# Fitting a nanobody to a CDC27 family protein

The target is a CDC27 family protein from Campylobacter, possibly a single domain of it, and the binder is a 120-residue nanobody. Nothing here has been made or tested in a lab: structures and binding effects alike are computed.

Target: MKVDKNSLEEKFYASNDILYSLKLAQNAYDNRRYDEAIKWALISNEIDKDSAKSWIIFAKANYKKGNKQDALIALENFNSRVSNPEVIATIKQMKNGDLR

Starting nanobody: QVQLQESGGGSVQAGGSLRLSCVASGSNSYIYRMDWYRQAPGKQRELVAGIALDRRTKYGDFVKGRFTISRDNAKNTVYLQMDSLKPEDTAVYYCAASVLNSRGEWDGYWGHGTQVTVSS

This is the structural model for those sequences.
Amino acid sequence: MKVDKNSLEEKFYASNDILYSLKLAQNAYDNRRYDEAIKWALISNEIDKDSAKSWIIFAKANYKKGNKQDALIALENFNSRVSNPEVIATIKQMKNGDLR
Amino acid sequence: QVQLQESGGGSVQAGGSLRLSCVASGSNSYIYRMDWYRQAPGKQRELVAGIALDRRTKYGDFVKGRFTISRDNAKNTVYLQMDSLKPEDTAVYYCAASVLNSRGEWDGYWGHGTQVTVSS
Repeated sequence: MKVDKNSLEEKFYASNDILYSLKLAQNAYDNRRYDEAIKWALISNEIDKDSAKSWIIFAKANYKKGNKQDALIALENFNSRVSNPEVIATIKQMKNGDLR
Repeated sequence: QVQLQESGGGSVQAGGSLRLSCVASGSNSYIYRMDWYRQAPGKQRELVAGIALDRRTKYGDFVKGRFTISRDNAKNTVYLQMDSLKPEDTAVYYCAASVLNSRGEWDGYWGHGTQVTVSS
């Protein structure tokens, strides 16, 4: 089902709920709008600084933009603070060159 | 690297209004927060207003509803509408940006400042 970006934005600004900013970040990433994905991940990181999901989207979008080493550094630094299986798997995908 | 350019300063009589603008430019910049600071001669630099990427705002206590900060994310521009200006608002006004780089590290940048002068 296609996500209605405008409806999600309205819901986010009404509530400041990380659920909506994460959905907006993921939707932007899935549609290859990487700058937009980074901006929504940034907003999500400020709501919950330990959100693995938002840091993963942030790093994956930077990776897709060609900032591959920087993306890896960002996730490795996050993993040293908050160990998370999905973060570890993403780091491995980046190193193997099979990141989706 | 982020570069910040302020505009809109000038001279106005007390009770008047000015609108300041700050345009951010630079490659690979993810500006989370943009702020206005001011510094009068012989005083420390102080926060006037700030606005985050999610449009949440913060104001210095002295503002007391007289100033409004806003942001156009498509243009990487922040605005400060200053109404009911007083002579004590005379200062150099600086734009500042808080940036998260692609390594997840915070950097800070400052503009060169724009003079605001309020006459009695």

Residues are numbered sequentially along each chain, with no antibody numbering scheme.

The nanobody starts with all three binding loops against a mostly helical surface. In CDR1, Tyr30 hydrogen-bonds to target Asp35 and Lys65, while Tyr32 rests on target Leu42 and Glu46. In CDR2, Leu53 covers target Lys39, Leu42 and Ile43, with Asp54 and Arg55 reaching toward target Phe12 and Tyr13. In CDR3, Leu100 meets target Leu42 and Phe58, and Ser102 and Arg103 both engage target Asp70.

Each round mutates the parent sequence, the best nanobody so far, and is compared with it.

## CDR1 and CDR3 on the helices

Problem: In round 1, what do Tyr30→Ala and Trp106→Phe do?

Solution: The variant is expected to be a weaker binder, and it has no reliable placement on the target. Alanine lacks the ring that touched target Ile38 and the hydroxyl available to target Asp35 and Lys65. Trp106 only grazed the target, so losing the tyrosine is the likelier cause.

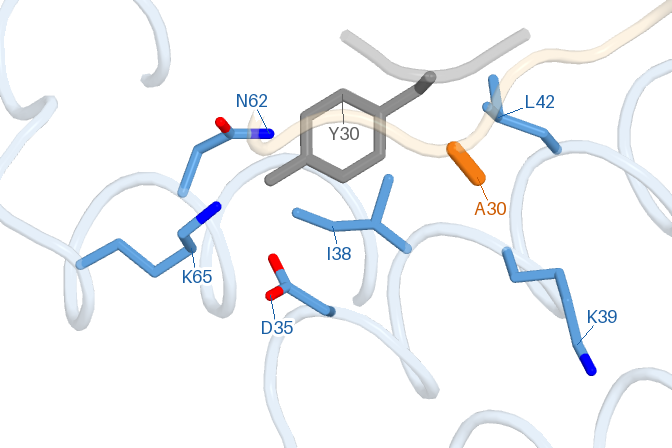
Tyr30→Ala near target Asp35, Ile38 and Lys65, with the old side chain gray, the new one orange and target residues blue. These views use one predicted model apiece and draw its polar contacts as dashes; the description keeps to bonds found in a majority of the models.

Problem: Round 2 pairs Leu100→Asn with Ser102→Thr. How does it fare?

Solution: The pair is predicted to boost binding, and both mutations enter the parent sequence. Thr102 keeps the hydrogen bond to target Asp70 and adds contact with target Asn62, plausibly through its extra methyl group. Asn100 retains target Leu42 but gives up Phe58. Threonine looks like the helpful change, though it is not tried alone.

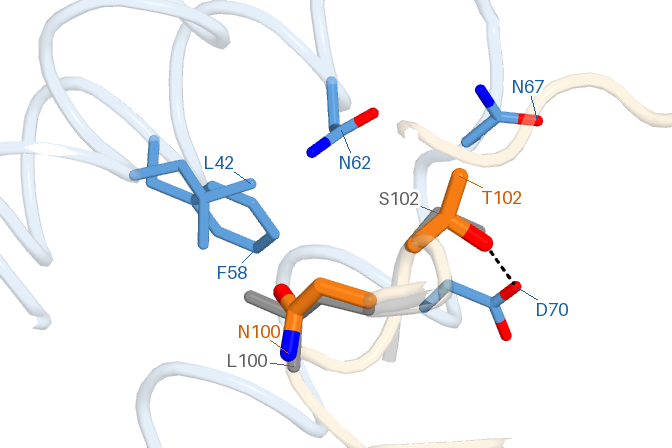
Ser102→Thr and Leu100→Asn beside target Leu42, Phe58, Asn62 and Asp70.

## CDR2 and its neighbors around target Ile43

Problem: What follows from Asp54→Trp and Asn101→Ile in round 3?

Solution: They are expected to reduce affinity sharply, leaving the binding position uncertain. Asp54 lay against target Phe12 and Ile43, while Asn101 brushed target Phe58. Both replacements are bulkier and hydrophobic, and either might disturb its loop.

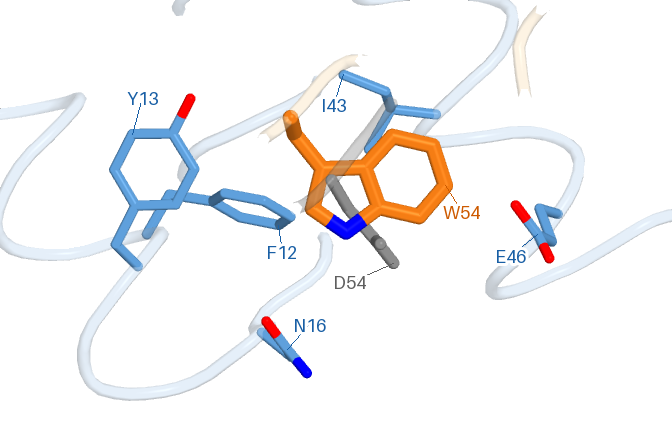
Asp54→Trp near target Phe12, Tyr13 and Ile43.

Problem: What does Leu53→Tyr do by itself in round 4?

Solution: This is expected to be a much weaker binder, with no dependable docking arrangement. Leucine sat against target Lys39 and Ile43. A long, rigid ring probably cannot fit the space that suited its compact, branched side chain.

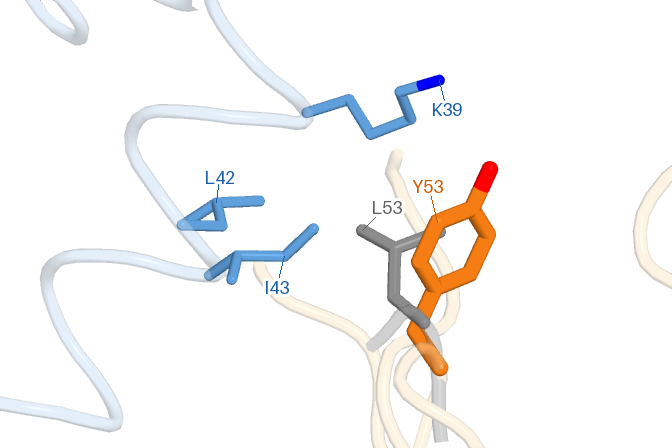
Leu53→Tyr beside target Lys39, Leu42 and Ile43.

Problem: Round 5 combines Tyr30→His, Tyr32→Arg and Asn100→Ser. What happens?

Solution: The trio is predicted to diminish binding. His30 touches target Asp35, Ile38 and Leu42 but loses the tyrosine's hydrogen bonds. Arg32 forms a salt bridge with target Glu46 while abandoning Leu42 and Ile43, and Ser100 stays on target Leu42. The new charge pair apparently cannot repay those losses.

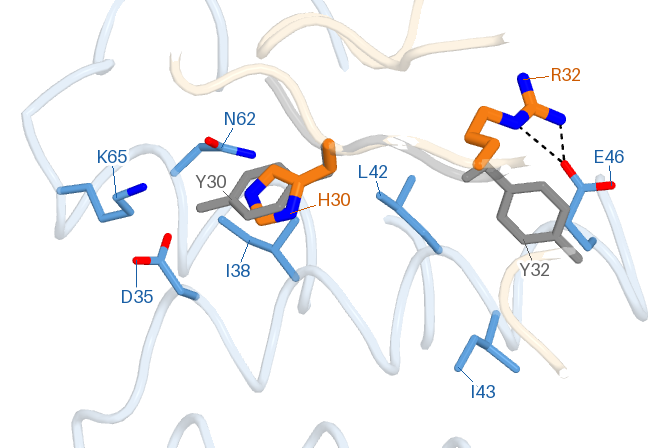
Tyr30→His and Tyr32→Arg among target Asp35, Leu42, Glu46 and Lys65.

Problem: How do Leu53→Tyr, Thr102→Tyr and Arg103→Asp fare in round 6?

Solution: Affinity is expected to fall steeply, and no convincing complex emerges. Asp103 would put a negative charge beside target Asp70, arginine's former salt-bridge partner. Since Leu53→Tyr alone has a similar effect, the cost of the other two remains unknown.

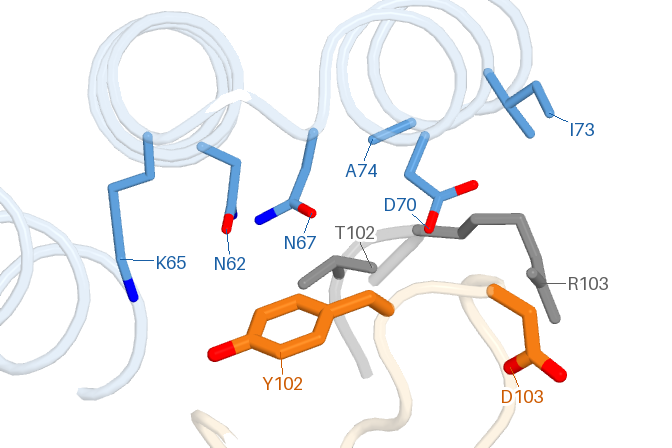
Thr102→Tyr and Arg103→Asp laid onto the parent's pose, near target Asn62, Asp70 and Ile73.

Problem: Round 7 brings Tyr32→Ala and Leu53→Val. What results?

Solution: A far weaker binder is expected, and its placement is unresolved. Both original side chains touched target Ile43, and Tyr32 also covered target Leu42 and Glu46. Shortening both likely leaves this hydrophobic patch poorly filled.

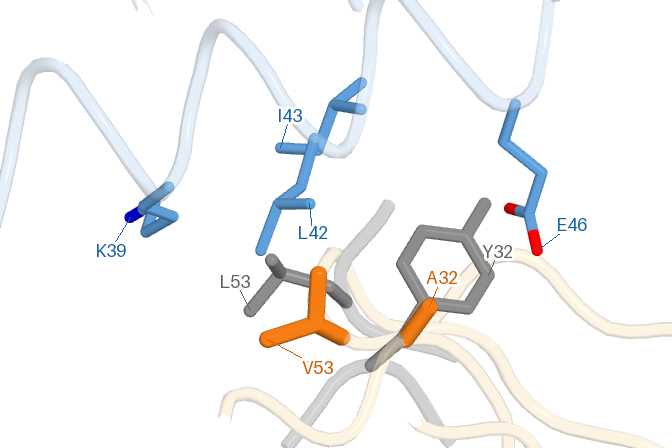
Leu53→Val and Tyr32→Ala facing target Lys39, Leu42, Ile43 and Glu46.

## Along CDR3 and across to CDR1

Problem: What is the effect of Val99→Thr in round 8?

Solution: It is expected to enhance affinity, and it joins the parent sequence. Neither side chain makes lasting contact with the target, and nanobody Tyr30 even loses some contact with target Asp35, so the contacts do not explain the gain. Swapping a methyl for a hydroxyl may influence the loop's shape.

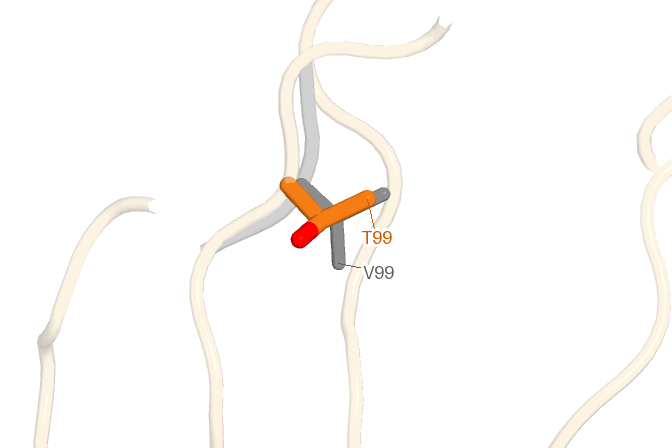
Val99→Thr, with no target residue close enough to draw.

Problem: Round 9 introduces Tyr30→Phe and Asn101→Ser. How do they compare?

Solution: They are predicted to diminish binding greatly, with no trustworthy pose. Phenylalanine keeps the ring that met target Ile38 and Leu42, but has no hydroxyl to offer target Asp35 and Lys65. Asn101 only skimmed target Phe58, and this round cannot separate the two effects.

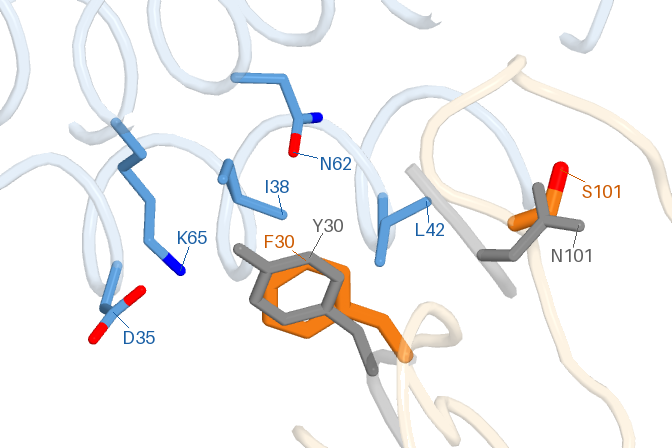
Tyr30→Phe and Asn101→Ser, with target Asp35, Ile38, Leu42 and Lys65.

Problem: What comes of Thr102→Tyr, Glu105→Leu and Trp106→Asn in round 10?

Solution: The result is expected to be a much weaker binder, and it sits differently. Tyr102 hydrogen-bonds to target Asn62 instead of Asp70, Leu105 reaches target Lys49 and Trp55, and Asn106 loses tryptophan's contact with target Glu46. Meanwhile, nanobody Tyr30 loses its bond to target Lys65, and Tyr32 leaves target Leu42 and Ile43. The new CDR3 contacts seem to come at CDR1's expense.

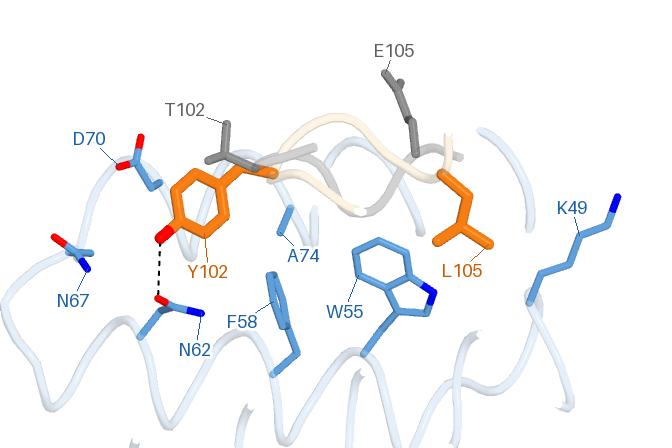
Thr102→Tyr and Glu105→Leu near target Lys49, Trp55, Asn62 and Asp70, with the old binder laid onto the new pose.

Problem: In round 11, what do Tyr30→Ile and Leu53→Ile do?

Solution: Together they are expected to reduce affinity severely, and the nanobody finds no clear seat. Ile30 cannot make tyrosine's side-chain hydrogen bonds. Ile53 matches leucine's size but branches nearer the backbone, which may fit target Lys39 and Ile43 less well.

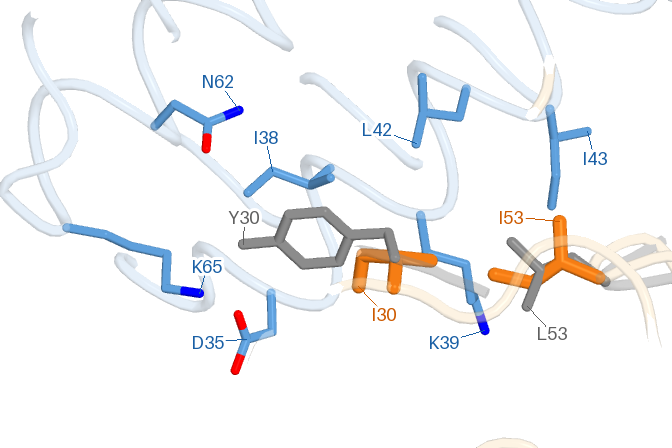
Tyr30→Ile and Leu53→Ile beside target Asp35, Lys39, Ile43 and Lys65.

## The surface around target Phe58 and Asp70

Problem: Round 12 makes Asn28→Thr and Gly104→Phe. What is the outcome?

Solution: Binding is predicted to diminish drastically, with the pose left in doubt. Asn28 lightly touched target Asn67, and Gly104 lay just beside target Trp55, Phe58 and Ala74. Those rings could welcome an aromatic partner, but glycine may be needed for lack of room or for its flexible backbone.

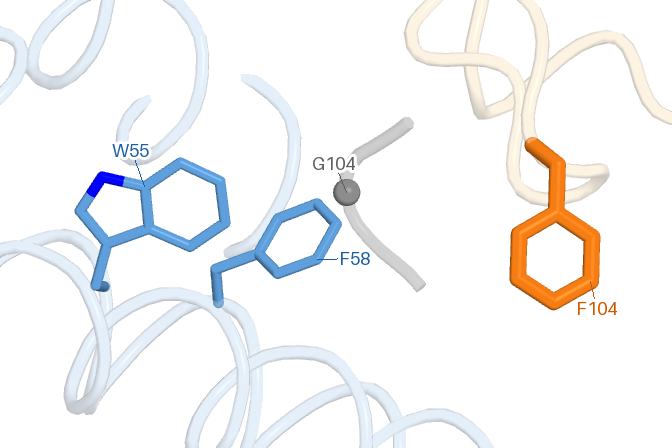
Gly104→Phe laid onto the parent's pose, beside target Trp55 and Phe58.

Problem: How does round 13 go, with Tyr32→Lys, Thr102→Ser and Trp106→Leu?

Solution: This variant is expected to be a far weaker binder, without a credible docked structure. It removes two aromatic side chains that touched target Glu46, plus threonine's methyl near target Asn62. Serine held position 102 in the starting complex, so the lost rings are the stronger suspects.

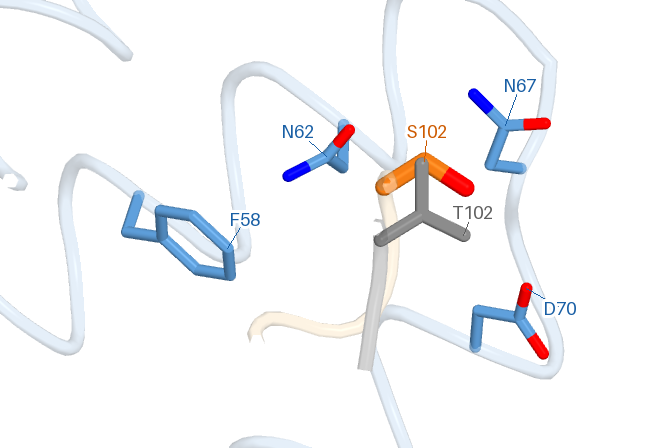
Thr102→Ser laid onto the parent's pose, near target Asn62, Asn67 and Asp70.

Problem: What about Asp54→Leu and Arg103→Phe in round 14?

Solution: A large drop in affinity is expected, and the placement is again uncertain. Phe103 cannot form the salt bridge to target Asp70. Leu54 might seem suited to target Phe12 and Ile43, but any benefit is hidden in this pairing.

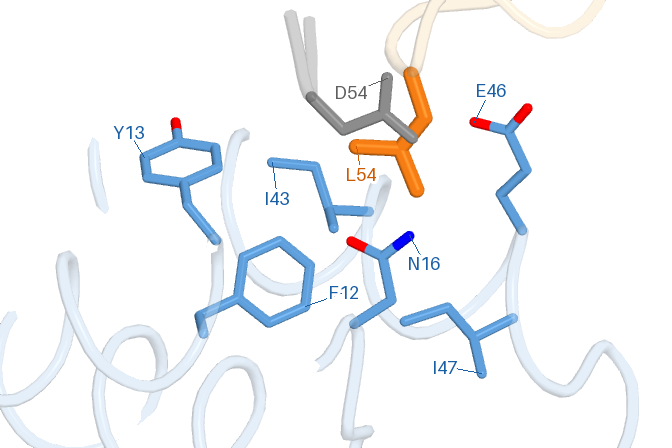
Asp54→Leu near target Phe12, Asn16 and Ile43.

## The rim at target Asn16 and the center at Leu42

Problem: Round 15 joins Asp54→Asn with Asn100→Tyr. What changes?

Solution: Predicted affinity is essentially unchanged, and the parent sequence stays. Asn54 gains a hydrogen bond to target Asn16 but leaves Ile43. Tyr100 keeps target Leu42 and hydrogen-bonds to Glu46. Elsewhere, nanobody Tyr32 loses target Ile43 and Trp106 loses target Glu46, so gains and losses may cancel.

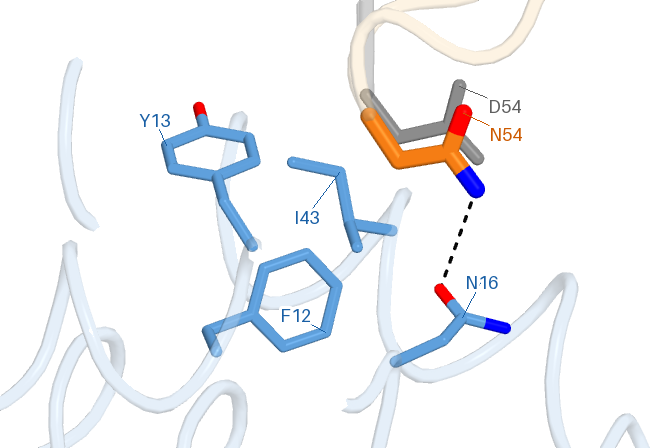
Asp54→Asn among target Phe12, Tyr13, Asn16 and Ile43.

Problem: What do Asn28→Met, Tyr30→Pro and Arg103→Gln produce in round 16?

Solution: They are expected to give a much weaker binder, with no settled position. Proline removes Tyr30's ring and hydroxyl and constrains the backbone, while neutral glutamine cannot form a salt bridge with target Asp70. Either could outweigh the change at the peripheral Asn28.

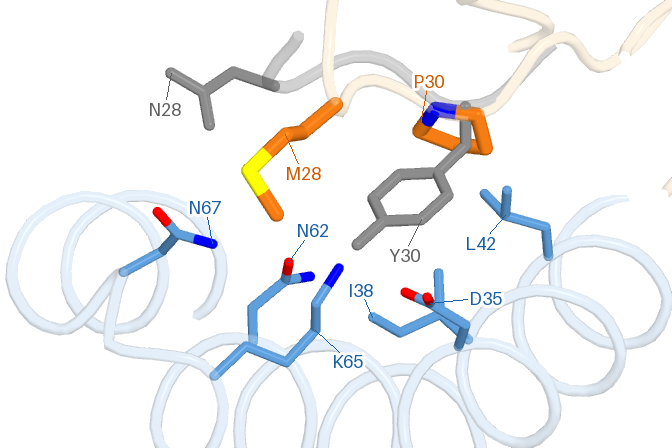
Tyr30→Pro and Asn28→Met laid onto the parent's pose, near target Asp35, Lys65 and Asn67.

Problem: What does Asn101→Ser do alone in round 17?

Solution: It is predicted to diminish binding. Serine grazes target Phe58 just as asparagine did, but nanobody Tyr30 loses its bond to target Lys65 while gaining contact with Phe58, and Trp106 leaves target Glu46. The effect is probably indirect. The drop is smaller than in round 9, suggesting that Tyr30→Phe added its own cost there.

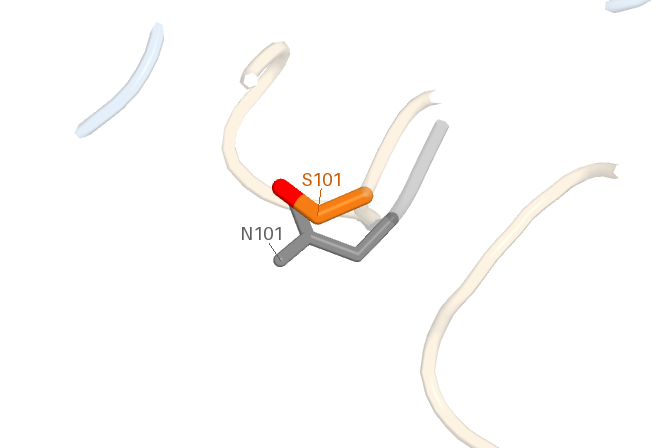
Asn101→Ser, with no target residue near enough to show.

Problem: Round 18 applies Ile31→Val, Arg55→Gly and Asn100→Leu. How does it fare?

Solution: The combination is expected to enhance affinity and becomes the parent sequence. Leu100 spans target Leu42, Trp55 and Phe58, where asparagine reached only Leu42. Nanobody Tyr30 gains target Phe58, and Trp106 moves from target Glu46 to Trp55. Gly55 gives up target Tyr13, while position 31 stays out of steady contact. Better hydrophobic coverage is a plausible cause, though no mutation is isolated.

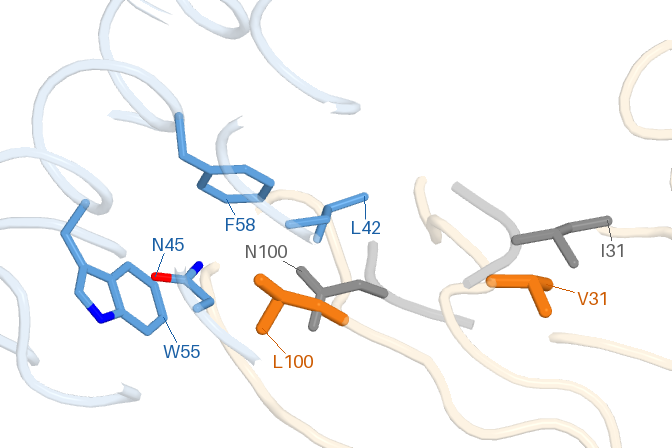
Asn100→Leu and Ile31→Val, with target Leu42, Asn45, Trp55 and Phe58.

## The whole interface

The best design comes from round 18. It is expected to be a far stronger binder than the start, and its interface is predicted with confidence. It carries Ile31→Val, Arg55→Gly, Val99→Thr and Ser102→Thr, with position 100 back at leucine.

Final nanobody: QVQLQESGGGSVQAGGSLRLSCVASGSNSYVYRMDWYRQAPGKQRELVAGIALDGRTKYGDFVKGRFTISRDNAKNTVYLQMDSLKPEDTAVYYCAASTLNTRGEWDGYWGHGTQVTVSS

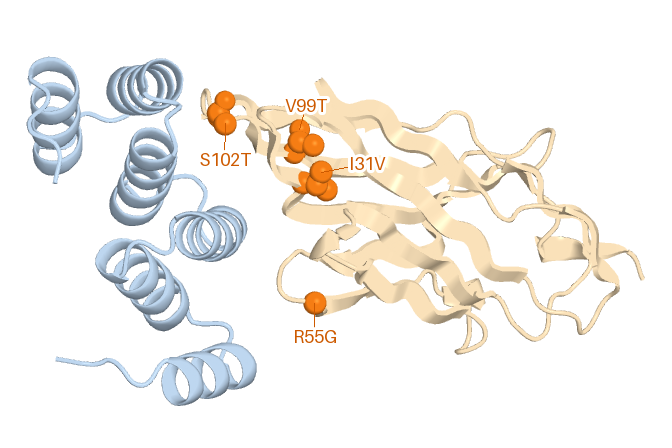
The final complex, with the target pale blue, the nanobody pale orange and side chains that differ from the start as orange spheres.

The predictions favor hydrophobic cover over the target's central Leu42, Trp55 and Phe58, supplied by nanobody Leu100 with Trp106 alongside. Position 100 also accommodates asparagine or tyrosine. Nanobody Leu53 appears more exacting on target Lys39, Leu42 and Ile43, since every variant replacing it falls far behind.

In CDR1, they favor tyrosine at 30, offering both a ring and a hydrogen bond, now to target Asn62, and tyrosine at 32 against target Glu46. Target Asp70 appears to want a small hydroxyl side chain at nanobody position 102 and a positive charge at 103. At the rim, nanobody Asp54 makes a backbone hydrogen bond with target Tyr13, and Arg56 bonds to target Asn16. Thr99 and Asn101 are favored despite little direct contact.

The predictions argue against stripping the CDR1 tyrosines, removing the charge at 103, or placing large rings at 53, 54, 102 or 104. Of these warnings, only the one at 53 rests on a lone mutation.